The target surface covered by this nanobody is a helix, rich in arginine at one end and in small or hydrophobic residues at the other, together with a neighboring strand and loops. It belongs to the UPF0102 protein MMAR_1812 from Actinomycetes. All structures and binding effects described here are computed, not measured.

Target sequence: MKTLTRMQLGALGEQLAVEHLSGQGLQILTRNWRCRYGELDVIACEAATRTVVFVEVKTRTGDGYGGLAQAVTEGKVRRLRRLAGLWLAGQDRGWAAVRLDVIGVRIGRSANPEITHLMGVG

Starting nanobody: QWQLVESGGGLVQAGGSLRLSCTASGFTGVPDIMGWYRQTAGNEREWVAFIFDDGIADYADSVKGRFTISRDNAKNTVYLQMNSLKPEDTAVYYCAAISFSLLRLSWGQGTPVTVSS

Predicted starting complex, target first:
Amino acid sequence: MKTLTRMQLGALGEQLAVEHLSGQGLQILTRNWRCRYGELDVIACEAATRTVVFVEVKTRTGDGYGGLAQAVTEGKVRRLRRLAGLWLAGQDRGWAAVRLDVIGVRIGRSANPEITHLMGVG
Amino acid sequence: QWQLVESGGGLVQAGGSLRLSCTASGFTGVPDIMGWYRQTAGNEREWVAFIFDDGIADYADSVKGRFTISRDNAKNTVYLQMNSLKPEDTAVYYCAAISFSLLRLSWGQGTPVTVSS
């Protein structure tokens, strides 16, 4: 049985989140964008509406975690807003709408991961 | 609908100063981010500065040390103090406001700034 490291588990969770976002019709613009204040996990868009979506991915195993909504504190959302603003500052494309999302990925022992997508947490 | 109204633009000699202001009306909350972009003829808009609702600011490298952004959340107004102006700063300056809770990014109509000599 192959044991995943913390890094490998995070990468799997992020890939699953990207597949989920793509299945919803979003185009993936950037993964793991970094600046001096931190990192944005996934940046996606819906081109027809000129909407950019900034996505935080949280990967976990087991059943012991509480609701994903409780993991989205005011402080965490404020940090995501700042990172999103810094990404937007570097863009020459005109965006009409912005959204912050959180995707929880629960990876158990079964082959079927559980996705929880909280839209517009911001 | 948000309406963003810029003021304070004009003609100034190189080395001079201007203070731009922009007021958001029709909005019942405080924008998460307010800021400024600028545009010269034939070019894309260039980001100048953002300020967040907690007062933290960031600037384009071309204006750091010369421009200061500030905001008055009670008035939903953002200011850009532009010092040591250069002819290269000549542009139409646009105010921007972002609300993640309202899922919206809005622009003003722009205020022209000309730096001569």
């Amino acid at each position: 049985m192959k044991t995943l490291t913390r890094m490998q588990l995070g990468a799997l969770g992020e890939q699953l989140a990207v597949e989920h976002l793509s299945g919803q019709g979003l185009q993936i613009l950037t993964r793991n964008w970094r600046c001096r204040y931190g990192e944005l996990d996934v940046i996606a868009c819906e081109a027809a509406t000129r909407t950019v979506v900034f996505v935080e991915v949280k990967t976990r195993t087991g059943d012991g975690y509480g609701g994903l909504a409780q993991a989205v504190t005011e402080g965490k959302v404020r940090r995501l807003r700042r990172l999103a603003g810094l990404w937007l500052a570097g863009q020459d494309r005109g965006w009409a709408a912005v959204r912050l999302d959180v995707i929880g990925v629960r990876i158990g022992r079964s082959a079927n991961p559980e996705i929880t997508h909280l839209m517009g947490v911001g | 609908q948000w309406q963003l109204v810029e003021s304070g633009g004009g003609l100034v000699q190189a080395g001079g100063s201007l203070r731009l202001s922009c007021t958001a009306s029709g909005f019942t909350g405080v924008p998460d981010i307010m800021g400024w972009y600028r545009q010269t003829a034939g070019n894309e808009r260039e980001w100048v500065a953002f300020i967040f609702d907690d007062g933290i600011a960031d600037y384009a490298d071309s204006v750091k040390g010369r421009f200061t952004i500030s905001r008055d959340n009670a008035k939903n107004t953002v200011y850009l103090q532009m010092n040591s102006l250069k002819p290269e700063d000549t542009a139409v300056y646009y105010c921007a406001a972002i609300s993640f809770s309202l899922l919206r990014l809005s622009w003003g109509q722009g205020t022209p700034v000309t730096v001569s000599s």

Numbering runs sequentially along each chain rather than by an antibody scheme.

What happens with Asp32→Glu in the binder's CDR1 and Phe52→Glu in CDR2?

Prediction: The mutant scores far below the starting design. Asp32 had a salt bridge to target Arg81, and Phe52 lay against target Arg82. Glutamates might seem to suit those arginines, but no reliable binding arrangement emerges.

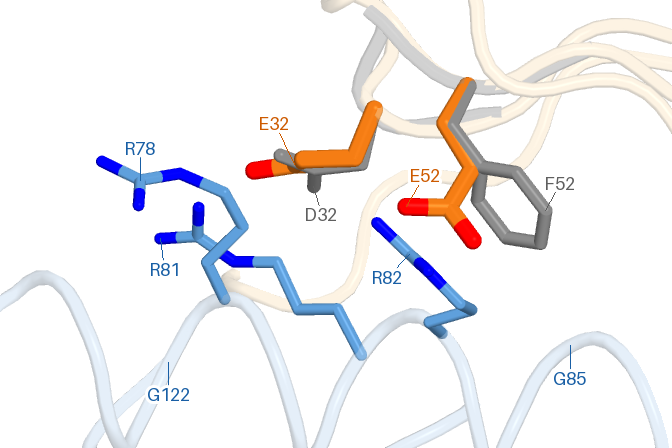
Asp32→Glu and Phe52→Glu laid onto the earlier pose, with old side chains gray, new ones orange and target residues, including Arg81 and Arg82, blue. In every panel, a dashed line is a polar contact in that particular model; the text counts only contacts that most of the models share.

How do Asp32→Asn and Phe52→Tyr fare at the same positions?

Prediction: The calculation strongly disfavors them and cannot place the binder with confidence. Asparagine removes the charge that paired with target Arg81, while tyrosine adds a hydroxyl to the ring beside target Arg82.

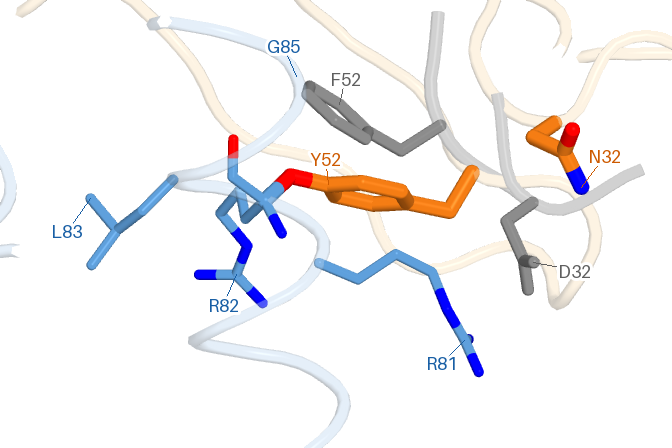
Asp32→Asn and Phe52→Tyr near target Arg81 and Arg82.

What if CDR2 takes Phe50→Trp and Phe52→Leu?

Prediction: This pair falls far below the start, and its placement is uncertain. Phe50 rested on target Gly85 and Ala89, whose small size lets a ring approach the helix. Tryptophan may crowd that spot, or leucine may cover target Arg82 poorly.

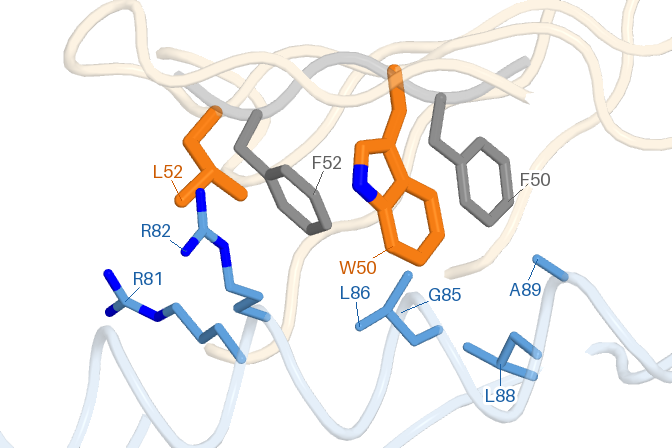
Phe50→Trp and Phe52→Leu with target Arg82, Gly85 and Ala89.

What does Phe52→Tyr do alongside Ile56→Val, also in CDR2?

Prediction: The mutant is favored and becomes the best design so far. Both residues still touch target Arg82, and Tyr52 adds a hydrogen bond to its backbone. The arginine's salt bridge passes from binder Asp54 to Asp58. The new hydrogen bond plausibly helps, though neither mutation is isolated. Since tyrosine is accepted here, Asp32→Asn probably caused the earlier setback.

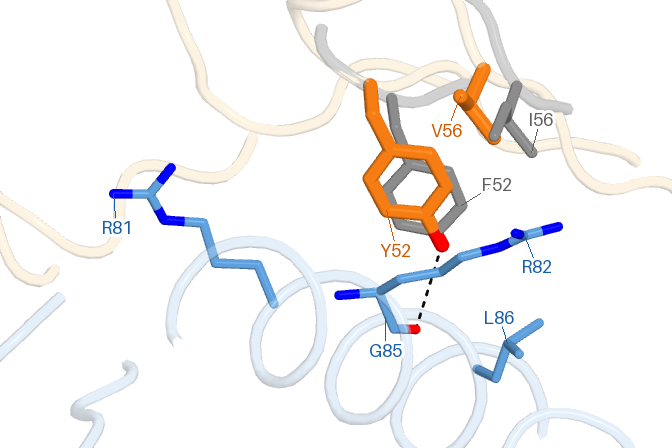
Phe52→Tyr and Ile56→Val around target Arg82 and Leu86.

How does this design respond to Phe100→Leu in CDR3?

Prediction: It drops far below the best design so far, with no dependable pose. The ring sat among target Phe54, Arg81, Ala84, Val98, Arg99, Leu100 and Gly122. Leucine is also hydrophobic, but probably too small to fill that pocket.

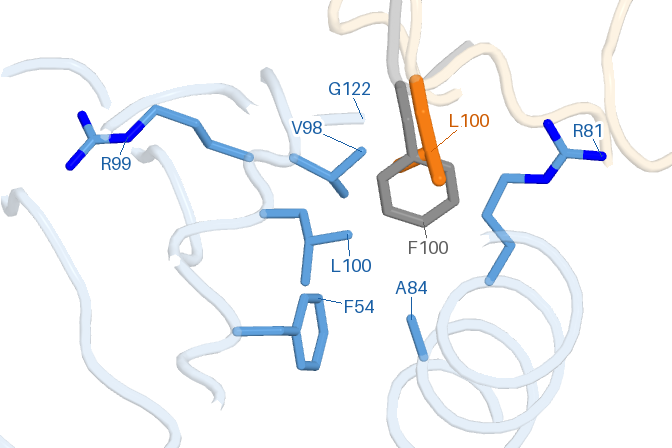
Phe100→Leu amid target Phe54, Arg81, Val98 and Leu100.

What follows from Asp54→Thr in CDR2?

Prediction: It is heavily disfavored, leaving the complex poorly defined. In this model of the best design so far, Asp54 forms a salt bridge with target Arg78. Neutral threonine cannot, which suggests that the charge matters.

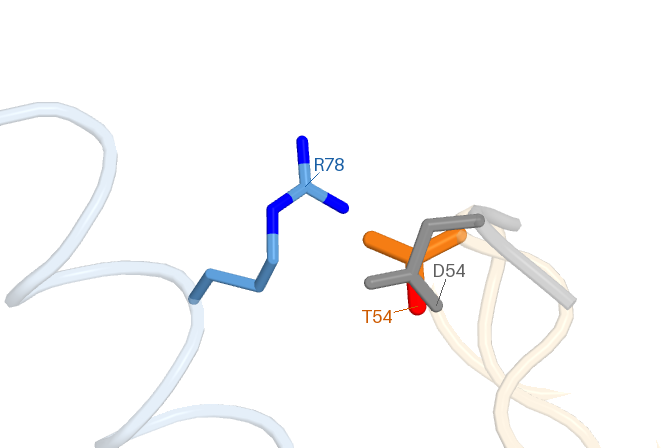
Asp54→Thr laid onto the earlier pose beside target Arg78.

Where do Asp58→Glu in CDR2 and Arg104→Ile in CDR3 leave the design?

Prediction: They score above the best design so far, and both are carried forward. Glu58 keeps the contact with target Leu86 but lacks the aspartate's salt bridge to target Arg82. Position 104 only grazes the target around Ala96 and Val98, before and after. These contacts do not explain the gain.

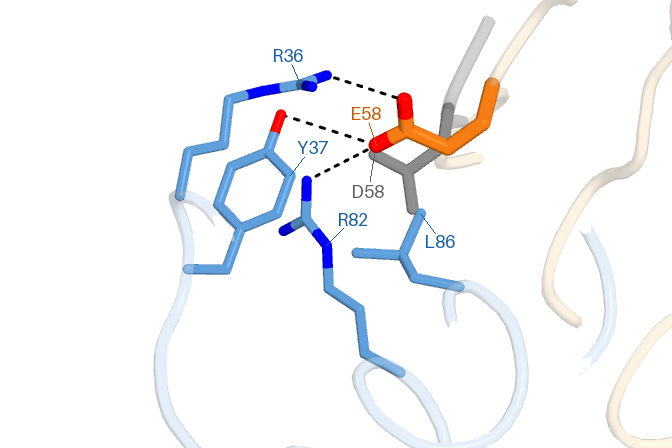
Asp58→Glu with target Arg36, Tyr37, Arg82 and Leu86.

What about Tyr52→Asp combined with Leu105→Met in CDR3?

Prediction: The calculation disfavors this by a wide margin. Asp52 loses the hydrogen bond to target Arg82 and hardly reaches it. Met105 retains the backbone hydrogen bond to target Ala96 but gives up leucine's packing against target Trp95 and Val98. Either loss could be costly.

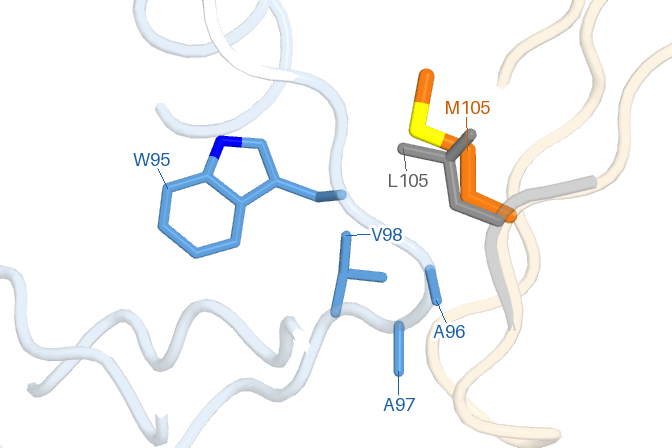
Leu105→Met beside target Trp95, Ala96 and Val98.

How does Ile98→Phe in CDR3 compare?

Prediction: It scores far below the best design so far and yields no trustworthy pose. The binder's Ile98 meets the target's Val98, where there may be too little room for a ring.

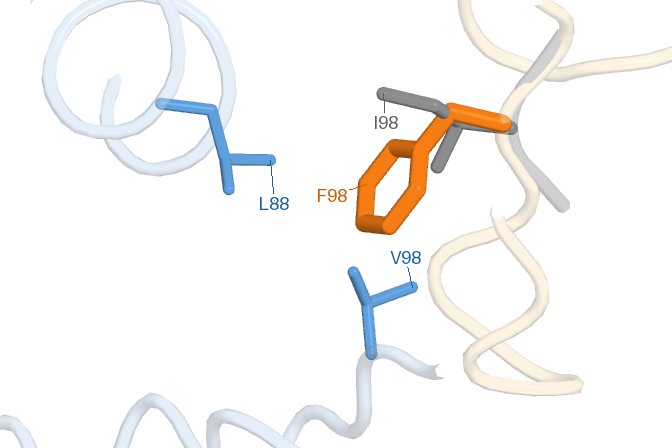
Ile98→Phe laid onto the earlier pose near target Leu88 and Val98.

And a smaller side chain there, Ile98→Val?

Prediction: This is disfavored too, though less severely. Valine still touches target Val98, so no lost partner explains the result. With one carbon fewer, it may simply fit less snugly.

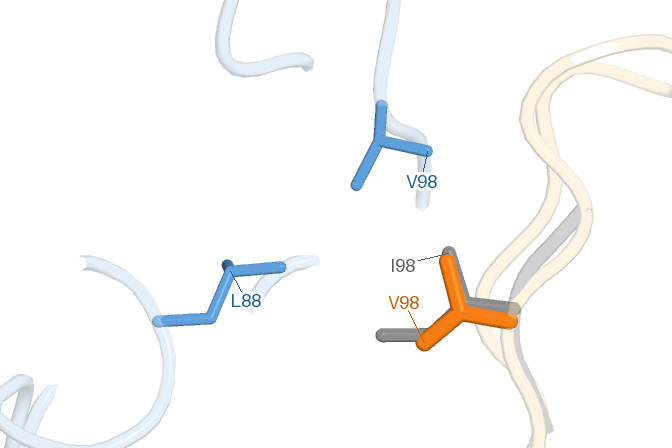
Ile98→Val with target Leu88 and Val98.

What happens when Leu103→Gln puts a polar residue in CDR3?

Prediction: The calculation favors it, making this the best design so far. Glutamine lies against target Arg99 as leucine did, and binder Phe50 now also reaches target Leu88. An amide may be a more suitable neighbor for a charged arginine, although no new hydrogen bond appears.

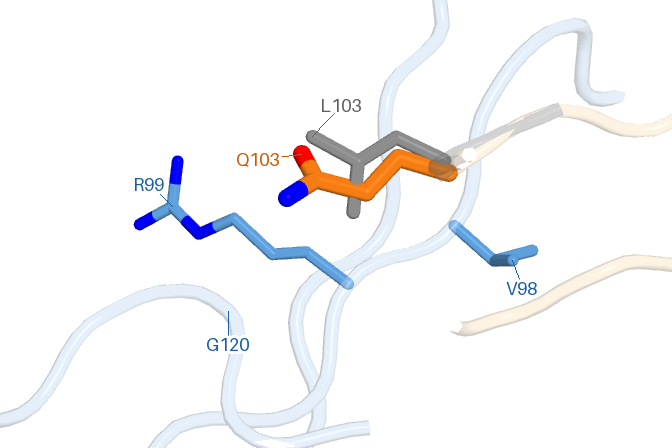
Leu103→Gln near target Val98, Arg99 and Gly120.

How do Phe50→Leu and Tyr52→Glu fare together?

Prediction: They land far below the best design so far. Glu52 gains salt bridges to target Arg78 and Arg82 but loses the backbone hydrogen bond. Leu50 leaves target Gly85, Leu88 and Ala89 for Leu86, and the binder's framework Tyr37 loses its hydrogen bond to target Leu88. New charge pairs apparently cannot replace the fit of the rings.

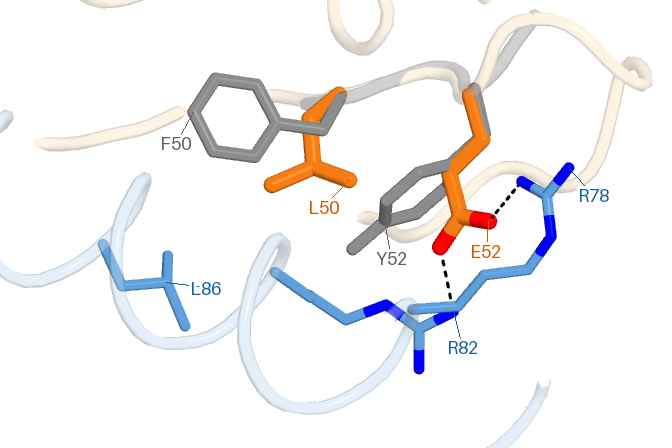
Phe50→Leu and Tyr52→Glu with target Arg78, Arg82 and Leu86, the old binder laid onto the new pose.

What if Ile104→Arg restores the original residue?

Prediction: The score is about level, so Ile104 stays. Either side chain only brushes target Ala96, Ala97 and Val98, and a new contact between binder Leu105 and target Leu88 brings no evident benefit. This hints that Asp58→Glu drove the earlier paired gain.

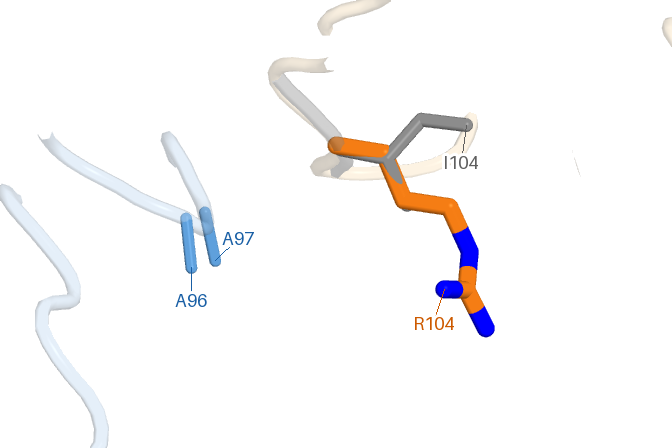
Ile104→Arg beside target Ala96 and Ala97.

What is the effect of Ser101→Ala in CDR3?

Prediction: It is neither favored nor disfavored, and serine is kept. Both residues make only glancing contact with target Gly122, so the hydroxyl seems dispensable. Binder Phe50 slips off target Leu88 without apparent cost.

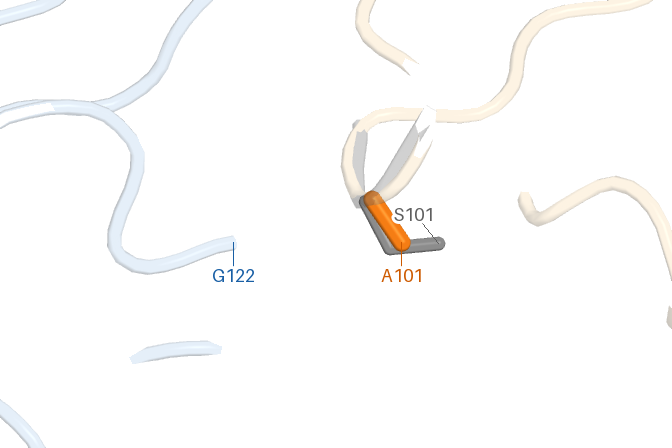
Ser101→Ala next to target Gly122.

How does the calculation treat Phe100→Glu?

Prediction: The mutant is strongly disfavored and cannot be placed reliably. Although target Arg81 borders the ring's pocket, much of the lining is hydrophobic, and burying a carboxylate there is probably expensive.

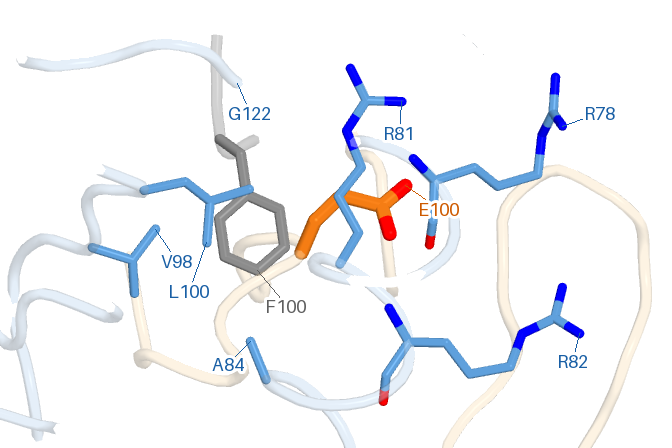
Phe100→Glu laid onto the earlier pose among target Arg81, Ala84, Val98 and Leu100.

What comes of pairing Phe50→Gln with Phe100→Leu?

Prediction: The pair scores far below the best design so far. Gln50 hydrogen-bonds to the backbone of target Gly85 but loses target Leu88 and Ala89. The new leucine reaches only target Arg81 and Val98, supporting the idea of an underfilled pocket. CDR2's salt bridges also rearrange, so the cost may have several sources.

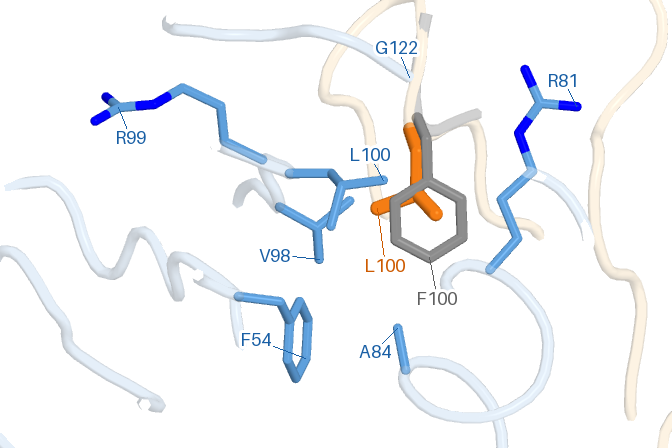
Phe100→Leu with target Phe54, Arg81, Ala84 and Val98.

Where does Ile104→Leu stand?

Prediction: It roughly ties with the best design so far and is not adopted. Leucine just skims target Ala96 and Val98, as fits a peripheral position, and binder Phe50 again loses target Leu88 with little effect.

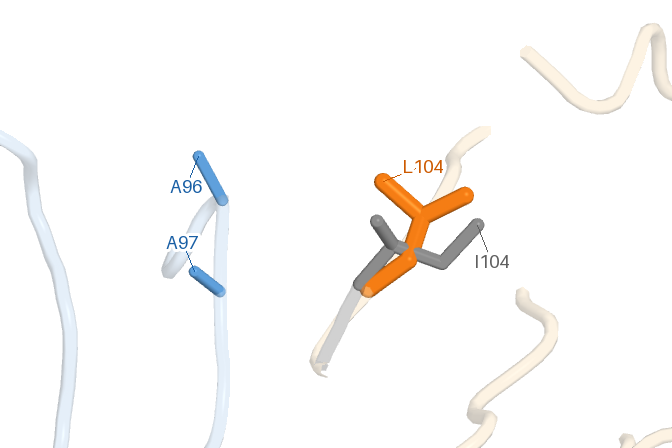
Ile104→Leu near target Ala96 and Ala97.

What happens with Ile33→Leu in CDR1 plus Tyr52→Asp?

Prediction: The calculation sharply disfavors them. The binder shifts, taking position 33 from the fringe of target Arg81 and Gly85 onto Arg82. Asp52 trades tyrosine's packing and hydrogen bond for salt bridges to target Arg78 and Arg82, while binder Tyr37 moves its hydrogen bond from target Leu88 to Gly85. The added charge pairs seem not to compensate for the altered fit.

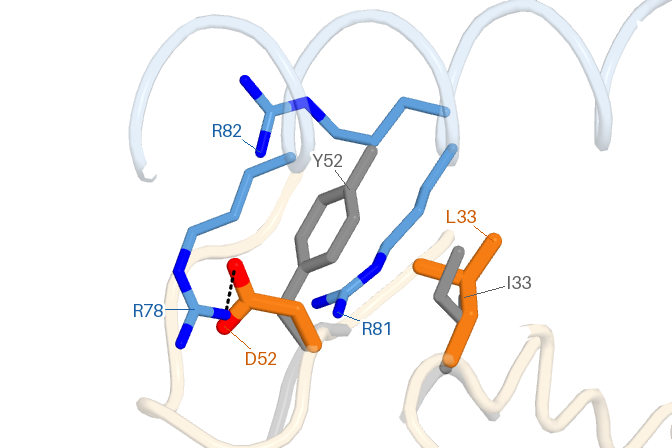
Ile33→Leu and Tyr52→Asp with target Arg78, Arg81 and Arg82, the old binder laid onto the new pose.

The best design overall carries Phe52→Tyr, Ile56→Val, Asp58→Glu, Leu103→Gln and Arg104→Ile. It scores far above the start, and its interface is predicted with confidence.

Final nanobody: QWQLVESGGGLVQAGGSLRLSCTASGFTGVPDIMGWYRQTAGNEREWVAFIYDDGVAEYADSVKGRFTISRDNAKNTVYLQMNSLKPEDTAVYYCAAISFSLQILSWGQGTPVTVSS

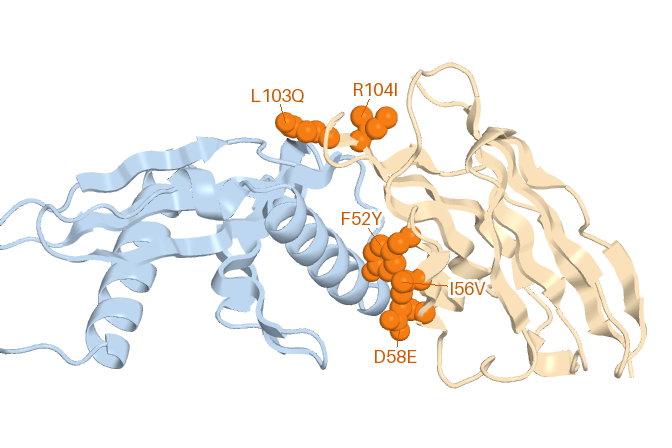
The final complex, with the target pale blue, the binder pale orange and side chains that differ from the start as orange spheres.

Against this target, the predictions favor a closely fitted hydrophobic center: binder Phe100 in the pocket between helix and strand, Ile98 against target Val98, and Phe50 over target Gly85 and Ala89. Binder Leu105 covers target Trp95 and Val98, while framework Tyr37 and Trp107 hydrogen-bond to the target backbone. The evidence for Phe50 and Leu105 comes only from paired mutations, and the framework is untested.

Around that center, they favor polar partners for the target's arginines: binder Asp32 for Arg81, Tyr52 for Arg82, Asp54 for Arg78 or Arg82, and Gln103 for Arg99. In the final model, binder Glu58 forms a salt bridge with target Arg36 and a hydrogen bond with target Tyr37. Binder positions 101 and 104 tolerate the changes tried.

The predictions argue against shrinking or charging the binder's Phe100, resizing Ile98, or neutralizing Asp54 and probably Asp32. They also disfavor every mutant with an acid in place of the ring at position 52, even when it makes new salt bridges.